Designing a minibinder against an archaeal viral endonuclease

The target is an endonuclease from unclassified archaeal viruses; the sequence used may be one domain of it.
Target sequence: MGYAQGNYENMSENVIVEGSVAEIGDAVITRLLAAGLINPKQKEKAKKINWERLLSYEYVNKFYAETPHWFRIEVGPIPNGDTTNLYARTRRWADAVLRMPDHLLIIEFKMKAEPSVVSQLEHYGQLLPQTPLFKKYRNEPVKIKIVAAMVDEQVHKYIESRGIEVEIYKPSNYDQWYKQVILKEKS
Starting binder, the first parent: MYETPEEKERYEKIKAIMLEVVEEYKGAELSTIRAAFMYVVSVLAKDDKDAKTIIRVMEEALKEYER

Modelled complex:
């Protein structure tokens, strides 16, 4: 084989391409790299998808875009300048806090909800009024909610038995997650 | 108050890239393009505020798919 001649372009400007999620994502990432909008280190870190963070962005954008909200908020009192490494390891992070008209709402996002989320959320609810960012709301009720893409019936009943609202929401990436995580397919 | 001139330029570049990809991949389902763009948000966003702005830009670009 001598050398590759230039392709005559089966890919003209008028060709419409049907693509997969991965192909379309790669097309955007390649252009972002070329434009200097991301660097190769960012691309390498993105190989591991943070499914629950994507779920939180999509859900809040769809239903609460105009509601004041905070993502990934450390809840509870801040240590008084003491051993920050120790307290950093014990800190609790709420996935989202929304400023509803007459209460604060804590939402935990799970692709698949498990029973352990109950104790986590109950704890966050107790800690939220002690959080410096929310001190001015300390006299308002705090409500807690789970938004899950998937939950087994028994787990769903258990969570509701503790007085926690459960909402089922399947994000745009649900099928990709199901294939990669539940079915454990490589790709 | 709004983005700095540098931030505005960045968001305009992101939108232009997304529009190019929407046009190139019009053969795909809208849901497929949206899923790919949401993945890109996770790569591109510096923080949660940036992610919200990029999602708004994404929705603007996706409107072109319908026309």
């Amino acid at each position: 084989m001598g050398y590759a001649q230039g392709n005559y372009e089966n890919m003209s400007e008028n060709v419409i391409v049907e693509g997969s999620v991965a192909e379309i994502g790669d097309a955007v990432i390649t252009r972002l790299l070329a434009a200097g909008l991301i660097n190769p280190k960012q691309k390498e870190k993105a190989k591991k998808i943070n499914w629950e963070r994507l779920l939180s962005y999509e859900y809040v954008n769809k239903f609460y875009a105009e509601t004041p909200h905070w993502f990934r908020i450390e809840v509870g009192p801040i240590p008084n300048g003491d051993t920050t490494n120790l307290y950093a390891r014990t800190r609790r992070w709420a996935d989202a806090v929304l400023r509803m008209p007459d209460h604060l709402l804590i939402i935990e996002f799970k692709m698949k909800a498990e029973p352990s989320v109950v104790s986590q959320l109950e704890h966050y609810g107790q800690l939220l009024p002690q959080t410096p960012l929310f001190k001015k709301y300390r006299n308002e009720p705090v409500k807690i909610k789970i938004v899950a893409a998937m939950v087994d019936e028994q787990v769903h009943k258990y969570i509701e038995s503790r007085g926690i609202e459960v909402e089922i929401y399947k994000p745009s990436n649900y099928d990709q997650w199901y294939k990669q995580v539940i079915l454990k397919e490589k790709s | 108050m709004y983005e700095t001139p540098e931030e505005k330029e960045r968001y305009e570049k992101i939108k232009a890239i997304m529009l190019e990809v929407v046009e190139e991949y019009k053969g795909a389902e809208l849901s497929t393009i949206r899923a790919a763009f949401m993945y890109v948000v996770s790569v591109l966003a510096k923080d949660d505020k940036d992610a919200k702005t990029i999602i708004r830009v994404m929705e603007e670009a996706l409107k072109e798919y319908e026309r």
Nothing here was tested in the laboratory: the structures and all effects on binding are computed by models.

1. Problem: Gly27 sits in the binder's loop between helices 1 and 2. Should Gly27Ile be considered a gain-of-binding variant?

Solution: No, it is predicted to lose binding, so the parent stays as it is. Gly27 lies only lightly against target Ile16, Val17 and Glu18, and Ile27 holds no steady contact with the target at all. Elsewhere, the binder's Arg10 loses its packing on target Leu37. A likely reason is size: a bulky side chain replaces a residue that has none, and finds no partner.

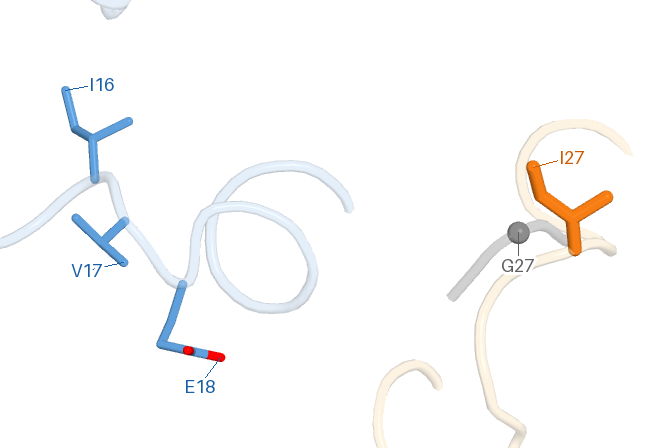
Gly27Ile in close-up, with the old side chain in gray, the new one in orange and target Ile16, Val17 and Glu18 in blue. In every panel, a dashed line is a polar contact in that particular model; a bond that most other predictions lack is treated as absent in the text.

2. Problem: Met38 is on helix 2 of the binder. Describe how the Met38Asn variant binds the target compared with the parent.

Solution: It is predicted to bind more weakly than the parent, which is kept. Met38 packs against target Glu58. Asn38 instead rests on Tyr57 and hydrogen-bonds to Asn61, while the whole binder shifts. The shift brings Ser31, Arg34 and Ala35 new contacts with Lys62, Asn61 and Tyr57, but costs Tyr39 its packing on Ile49, Ser42 its packing on Leu54 and Asp48 its packing on Phe71. Probably the shorter, polar side chain does not replace what the long nonpolar one contributes, even with a new hydrogen bond.

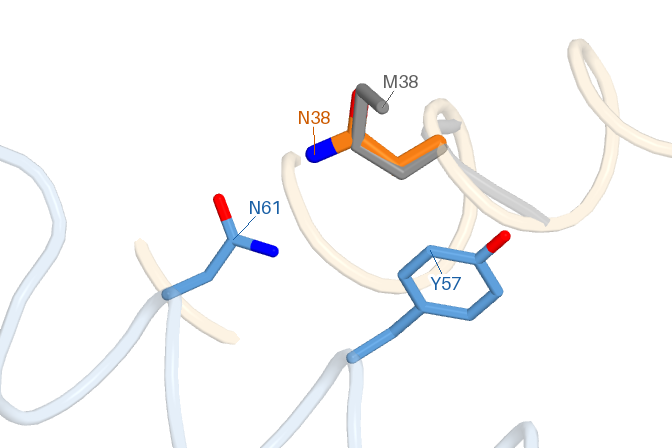
Met38Asn near target Tyr57 and Asn61, with the old binder laid onto the new pose.

3. Problem: Ile55 is on helix 3. Can the Ile55Thr variant out-bind the parent?

Solution: No, it is predicted to fall short, and the parent is unchanged. Ile55 packs on target Tyr57 and Asn61; Thr55 keeps no steady contact with either. Ser31 and Arg34 pick up contacts with Asn61, and Ser31 also reaches Lys62, but Tyr39 comes away from Ala46 and Ile49, and Ser42 from Leu54. The smaller, more polar Thr probably offers too little nonpolar surface to hold this spot.

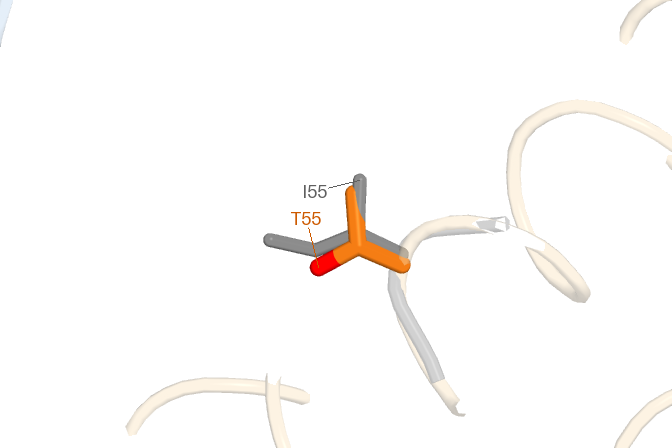
Ile55Thr, with the old binder laid onto the new pose; no target residue is close enough to be drawn.

4. Problem: Ser42 is on helix 2. Should Ser42Gln be considered a gain-of-binding variant?

Solution: Yes, it is predicted to gain binding, and the substitution is carried forward into a new parent. Ser42 only packs on target Leu54. Gln42 hydrogen-bonds through its side chain to the backbone of Lys48 and Asn50, and packs on Ile49 between them. The longer side chain, with its polar amide end, probably reaches a stretch of exposed target backbone that Ser is too short to use.

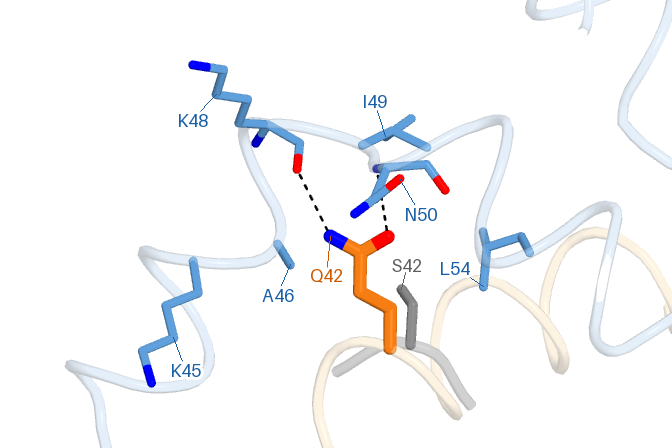
Ser42Gln beside target Lys45, Ala46, Lys48, Ile49, Asn50 and Leu54.

5. Problem: Two substitutions are made together in the Gln42 parent: Ser31Glu at the start of helix 2 and Lys52Met on helix 3. Describe how the Ser31Glu, Lys52Met variant binds the target compared with the parent.

Solution: It is predicted to bind more tightly than the parent, and both substitutions are carried forward. Lys52 packs on target His69 and Phe71; Met52 keeps Phe71 and adds Tyr57, Val60 and Asn61. Ser31 has only slight contact with Ser172, whereas Glu31 places a negative charge near the target's own negative Glu58, which is not an obvious benefit. The wider contact at position 52 may help, but the two changes arrive together, so neither can be credited with the gain.

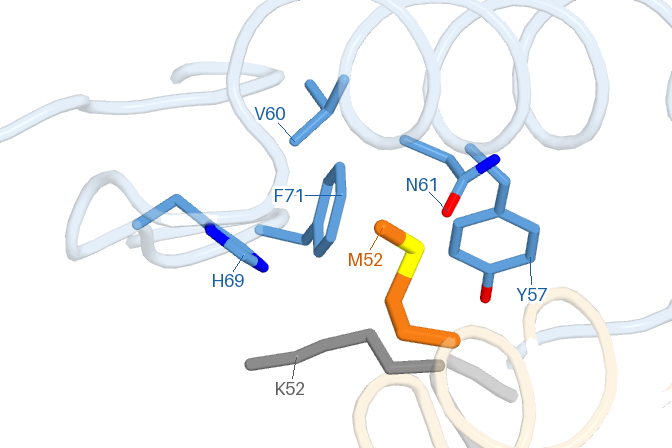
Lys52Met among target Tyr57, Val60, Asn61, His69 and Phe71.

6. Problem: Ala51 is on helix 3, next to the new Met52. Can the Ala51Lys variant out-bind the parent?

Solution: No, it is predicted to fall far short, and the parent remains. Ala51 packs on target Tyr57; Lys51 loses that contact and merely grazes His69 and Phe71. Ile17 also loses Val28, Arg34 loses Ser172 and Met38 loses Leu54, against small gains by Tyr39 on Leu54 and Val40 on Gly25. The long, charged side chain is probably too large for a place where a small one lies against Tyr57.

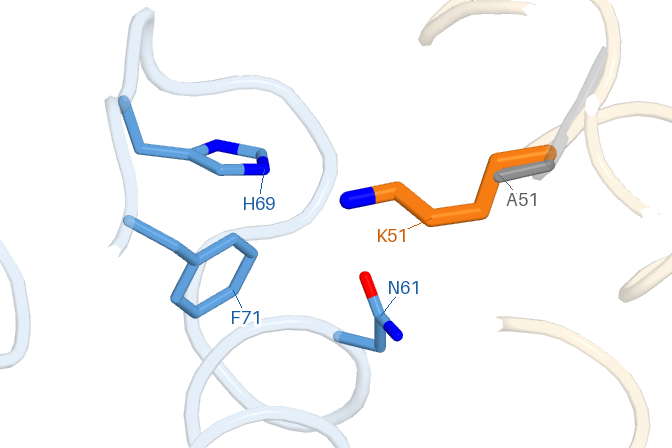
Ala51Lys near target Asn61, His69 and Phe71, with the old binder laid onto the new pose.

7. Problem: Glu31 on helix 2 and Ala51 on helix 3 are changed together. Should Glu31Leu, Ala51Val be considered a gain-of-binding variant?

Solution: No, the pair is predicted to lose binding, and the parent is kept. Leu31 leaves the neighborhood of target Glu58 and packs on Ser172, while Val51 still packs on Tyr57. Val40 gains Gly25, but Ile17 loses Val28, Gln42 loses Ala46 and Met52 loses Tyr57. Added bulk at position 51 may disturb its surroundings, though the design cannot separate that from the change at position 31.

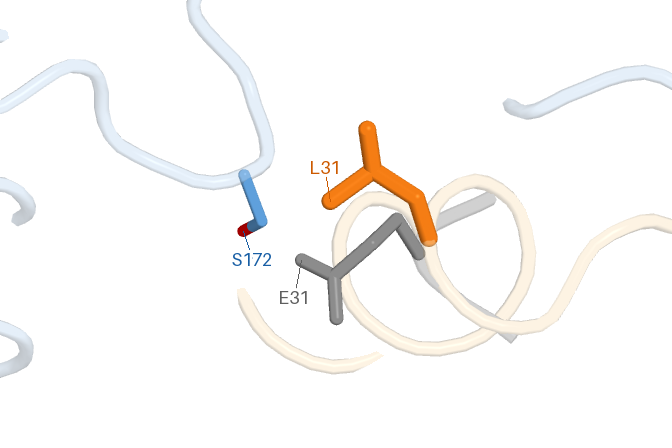
Glu31Leu beside target Ser172.

8. Problem: Glu20 and Tyr25 both sit on helix 1. Describe how the Glu20Val, Tyr25Phe variant binds the target compared with the parent.

Solution: It is predicted to bind much more weakly than the parent, which stays in place. Glu20 forms a salt bridge with target Arg31; Val20 can only pack on Arg31 and Leu32. Phe25 keeps Ile24 but exchanges Ala27 for Val28. The binder shifts: Ile17 trades Val28 and Arg31 for Leu37, Val21 loses Ala27, Lys13 hydrogen-bonds to the backbone of Leu37, and Tyr39 reaches Gly25. Leaving positively charged Arg31 without its acidic partner is a plausible cause, but the share of each substitution is unknown.

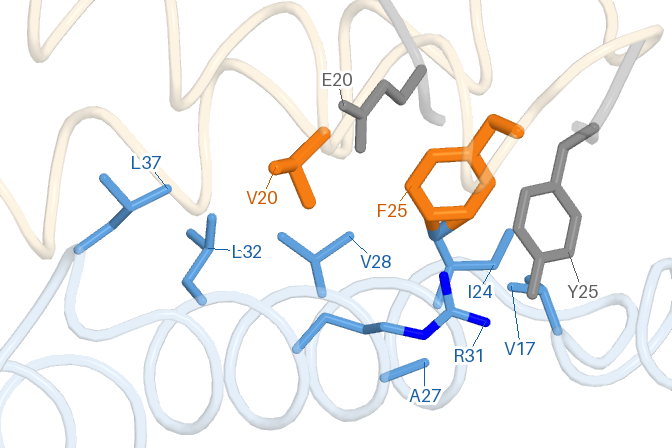
Glu20Val and Tyr25Phe near target Val17, Ile24, Ala27, Val28, Arg31, Leu32 and Leu37.

9. Problem: Met52, on helix 3, is changed from nonpolar to acidic. Can the Met52Glu variant out-bind the parent?

Solution: No, it is predicted to tie, so the parent is not replaced. Met52 packs on target Tyr57, Val60, Asn61 and Phe71. Glu52 keeps Phe71, gives up the other three, and gains His69, both by packing and by a hydrogen bond. The new polar contact probably makes up for the lost packing, which suggests that this position can be served in more than one way.

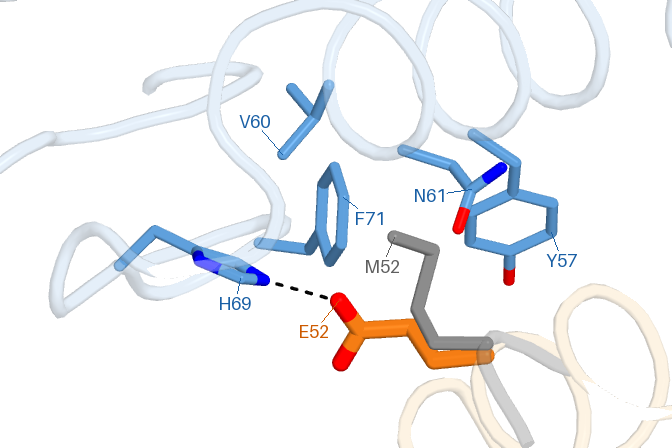
Met52Glu among target Tyr57, Val60, Asn61, His69 and Phe71.

10. Problem: Asp48 and Ala51, one turn apart on helix 3, are changed together. Should Asp48Glu, Ala51Leu be considered a gain-of-binding variant?

Solution: No, the pair is predicted to lose binding by a wide margin, and the parent stays. Asp48 hydrogen-bonds to target Tyr57 and packs on it and on Phe71; Glu48 keeps only Phe71. Leu51 still packs on Tyr57. Farther away, Lys13 loses Leu37, Ile17 loses Val28, and Glu31 is no longer near Glu58. Both new side chains are larger than the old ones, so crowding against the target is possible, but the two effects are not separated.

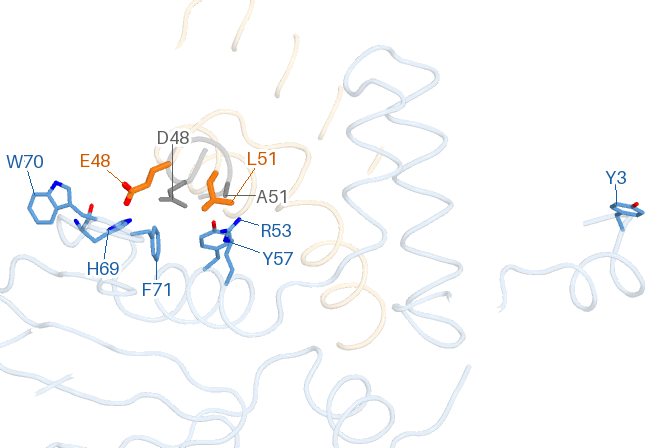
Asp48Glu and Ala51Leu near target Tyr3, Arg53, Tyr57, His69, Trp70 and Phe71.

11. Problem: Ala35 is on helix 2. Describe how the Ala35Val variant binds the target compared with the parent.

Solution: It is predicted to bind about as well as the parent, which is retained. Val35 packs on the same target residues as Ala35: Val21, Ser172 and Asn173. Around it, Tyr39 gains Val21, Leu54 and Asn173, while Ile17 loses Val28, Arg34 loses Ser172 and Glu31 moves away from Glu58. The modest increase in size is probably tolerated because the local contacts survive.

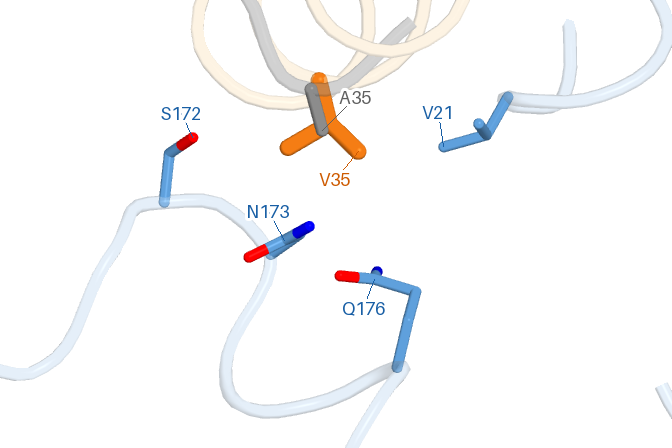
Ala35Val beside target Val21, Ser172, Asn173 and Gln176.

12. Problem: Tyr39 is on helix 2. Can the Tyr39Leu variant out-bind the parent?

Solution: No, it is predicted to tie, and the parent is unchanged. Tyr39 packs on target Ile29, Ala46 and Ile49, and its side chain hydrogen-bonds to the backbone of Ala46. Leu39 keeps Ile49, adds Asn173 and loses the rest. Ala35 gains a hydrogen bond from its own backbone to Asn173, but Gln42 loses Ala46, Ile17 loses Val28, and Glu31 leaves Glu58. On these contacts a loss might be expected, so they do not explain the tie.

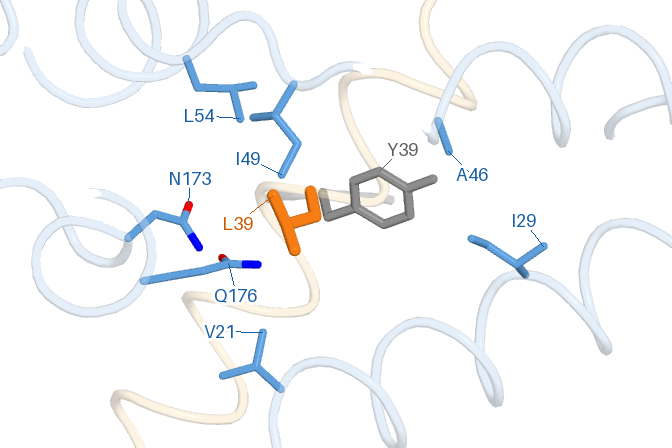
Tyr39Leu near target Val21, Ile29, Ala46, Ile49, Leu54, Asn173 and Gln176.

13. Problem: Neighbors Lys13 and Ile14, on helix 1, are both changed to Val. Should Lys13Val, Ile14Val be considered a gain-of-binding variant?

Solution: No, binding is predicted to be neutral, and the parent is kept. Val13 packs on target Leu37 just as Lys13 does, and position 14 has only slight contact with Leu32 and Leu37 before and after. Ile33 gains Ile24, and Leu44 loses Leu32. With the direct contacts so little altered, a tie is unsurprising; the charge of Lys13 makes no contact that would be missed.

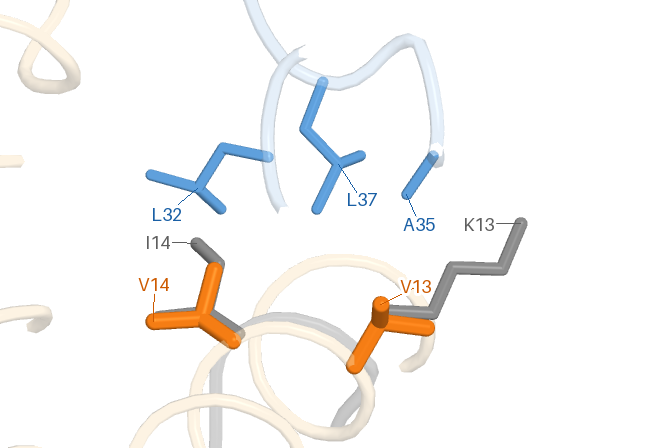
Lys13Val and Ile14Val near target Leu32, Ala35 and Leu37.

14. Problem: Ala35 on helix 2 is changed again, this time to a small polar residue. Describe how the Ala35Ser variant binds the target compared with the parent.

Solution: It is predicted to bind much as the parent does, so nothing is carried forward. Ser35 still packs on target Val21 and Ser172 but loses Asn173, and Glu31 is no longer close to Glu58. Ser is nearly as small as Ala, which probably lets it fit the same space with little disturbance.

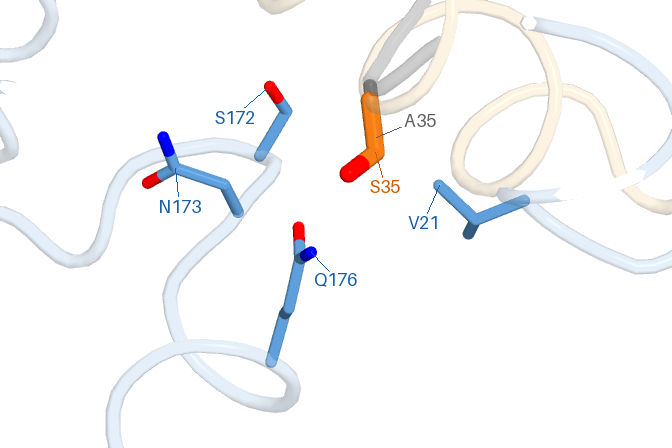
Ala35Ser beside target Val21, Ser172, Asn173 and Gln176.

15. Problem: Ala36 is the next residue along helix 2. Can the Ala36Leu variant out-bind the parent?

Solution: No, it is predicted to fall far short, and the parent stays. Ala36 packs on target Val21 and Ile24; Leu36, although larger, keeps only Ile24. The binder's Val21 loses target Ala27, Ile17 loses Val28, and Glu31 leaves Glu58, while Arg10 and Leu44 each gain Leu37. Leu is probably too bulky for this close contact and pushes neighboring residues out of place.

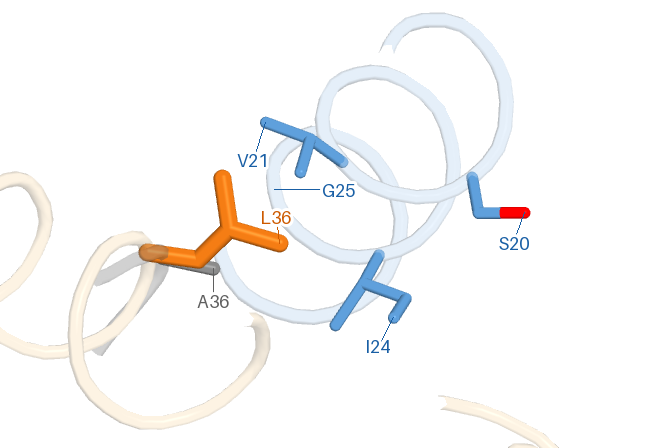
Ala36Leu near target Ser20, Val21, Ile24 and Gly25.

16. Problem: Ile17 is on helix 1. Should Ile17Ala be considered a gain-of-binding variant?

Solution: No, binding is predicted to be neutral, and the parent remains. Ile17 packs on target Val28, Arg31 and Leu32; the smaller Ala17 keeps only Arg31. At the same time Glu20 packs on Arg31, Ile33 on Ile24 and Val40 on Gly25. These gains by neighbors may offset the loss of nonpolar contact.

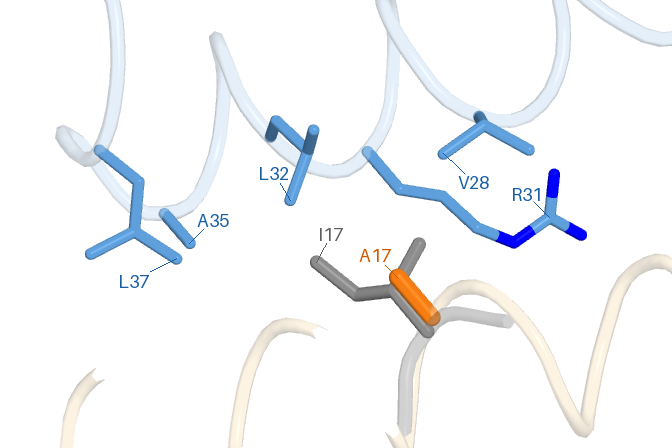
Ile17Ala near target Val28, Arg31, Leu32, Ala35 and Leu37.

17. Problem: Asp48 on helix 3 is changed from acidic to nonpolar. Describe how the Asp48Val variant binds the target compared with the parent.

Solution: It is predicted to bind about equally well, and the parent is kept. Val48 loses the hydrogen bond to target Tyr57 but still packs on Tyr57 and Phe71; Met52 loses Val60. A nonpolar side chain probably suits these two aromatic residues well enough to compensate for the missing hydrogen bond.

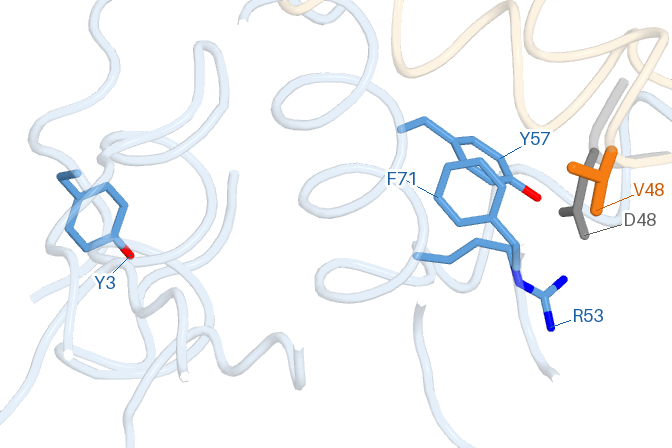
Asp48Val near target Tyr3, Arg53, Tyr57 and Phe71.

18. Problem: Glu20 on helix 1 and Glu31 on helix 2 are changed together. Can the Glu20Gln, Glu31Lys variant out-bind the parent?

Solution: No, it is predicted to tie, and the parent is not replaced. Gln20 exchanges the salt bridge with target Arg31 for a hydrogen bond to the same residue. Lys31 exchanges the like charge near Glu58 for a salt bridge with Asp175. A weaker link at one position may be balanced by a better-matched charge at the other, though the pair does not show this directly.

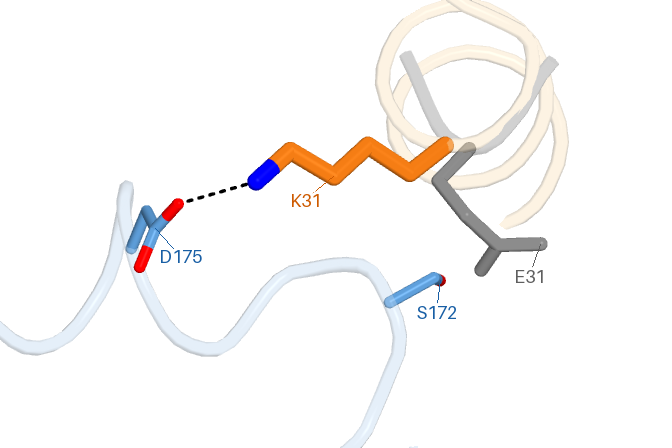
Glu31Lys beside target Ser172 and Asp175.

The overall best is therefore the parent formed in design 5, which carries Ser31Glu, Ser42Gln and Lys52Met and is predicted to bind far better than the starting binder.
Final binder: MYETPEEKERYEKIKAIMLEVVEEYKGAELETIRAAFMYVVQVLAKDDKDAMTIIRVMEEALKEYER

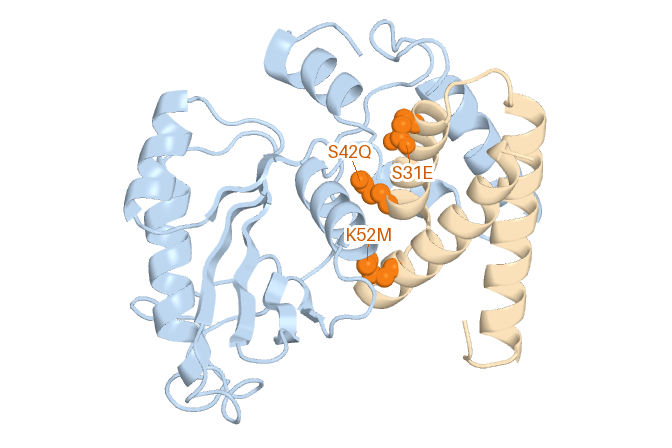
The whole final complex, with the target in pale blue, the binder in pale orange and the side chains that differ from the start as orange spheres.

What does this target want from a binder? The predictions favor three helices that lay mostly nonpolar side chains on it, with polar groups at a few chosen points. On helix 2, position 42 wants a side chain long and polar enough to reach the backbone of target Lys48 and Asn50; Gln there is the one gain that belongs to a single substitution. Position 38 favors nonpolar Met over Asn, and on helix 3 position 55 favors Ile over Thr.

Small residues matter as much. Ala36 should stay small, since Leu costs a great deal. So should Ala51: Lys alone is heavily penalized, and Val and Leu also do badly, though each was paired with another change. Gly27 is better left without a side chain as bulky as Ile. Ala35 is more forgiving and accepts Ser or Val.

On helix 1, position 20 should probably offer target Arg31 a polar partner. Glu does so, and Gln ties when paired with Lys31, while Val, paired with Phe25, fares far worse. Positions 13, 17, 39, 48 and 52 each tolerate at least one quite different side chain, so they are reasonable places to vary. The value of Glu31 itself remains unsettled. Above all, the predictions advise against adding bulk where a small residue already lies close to the target.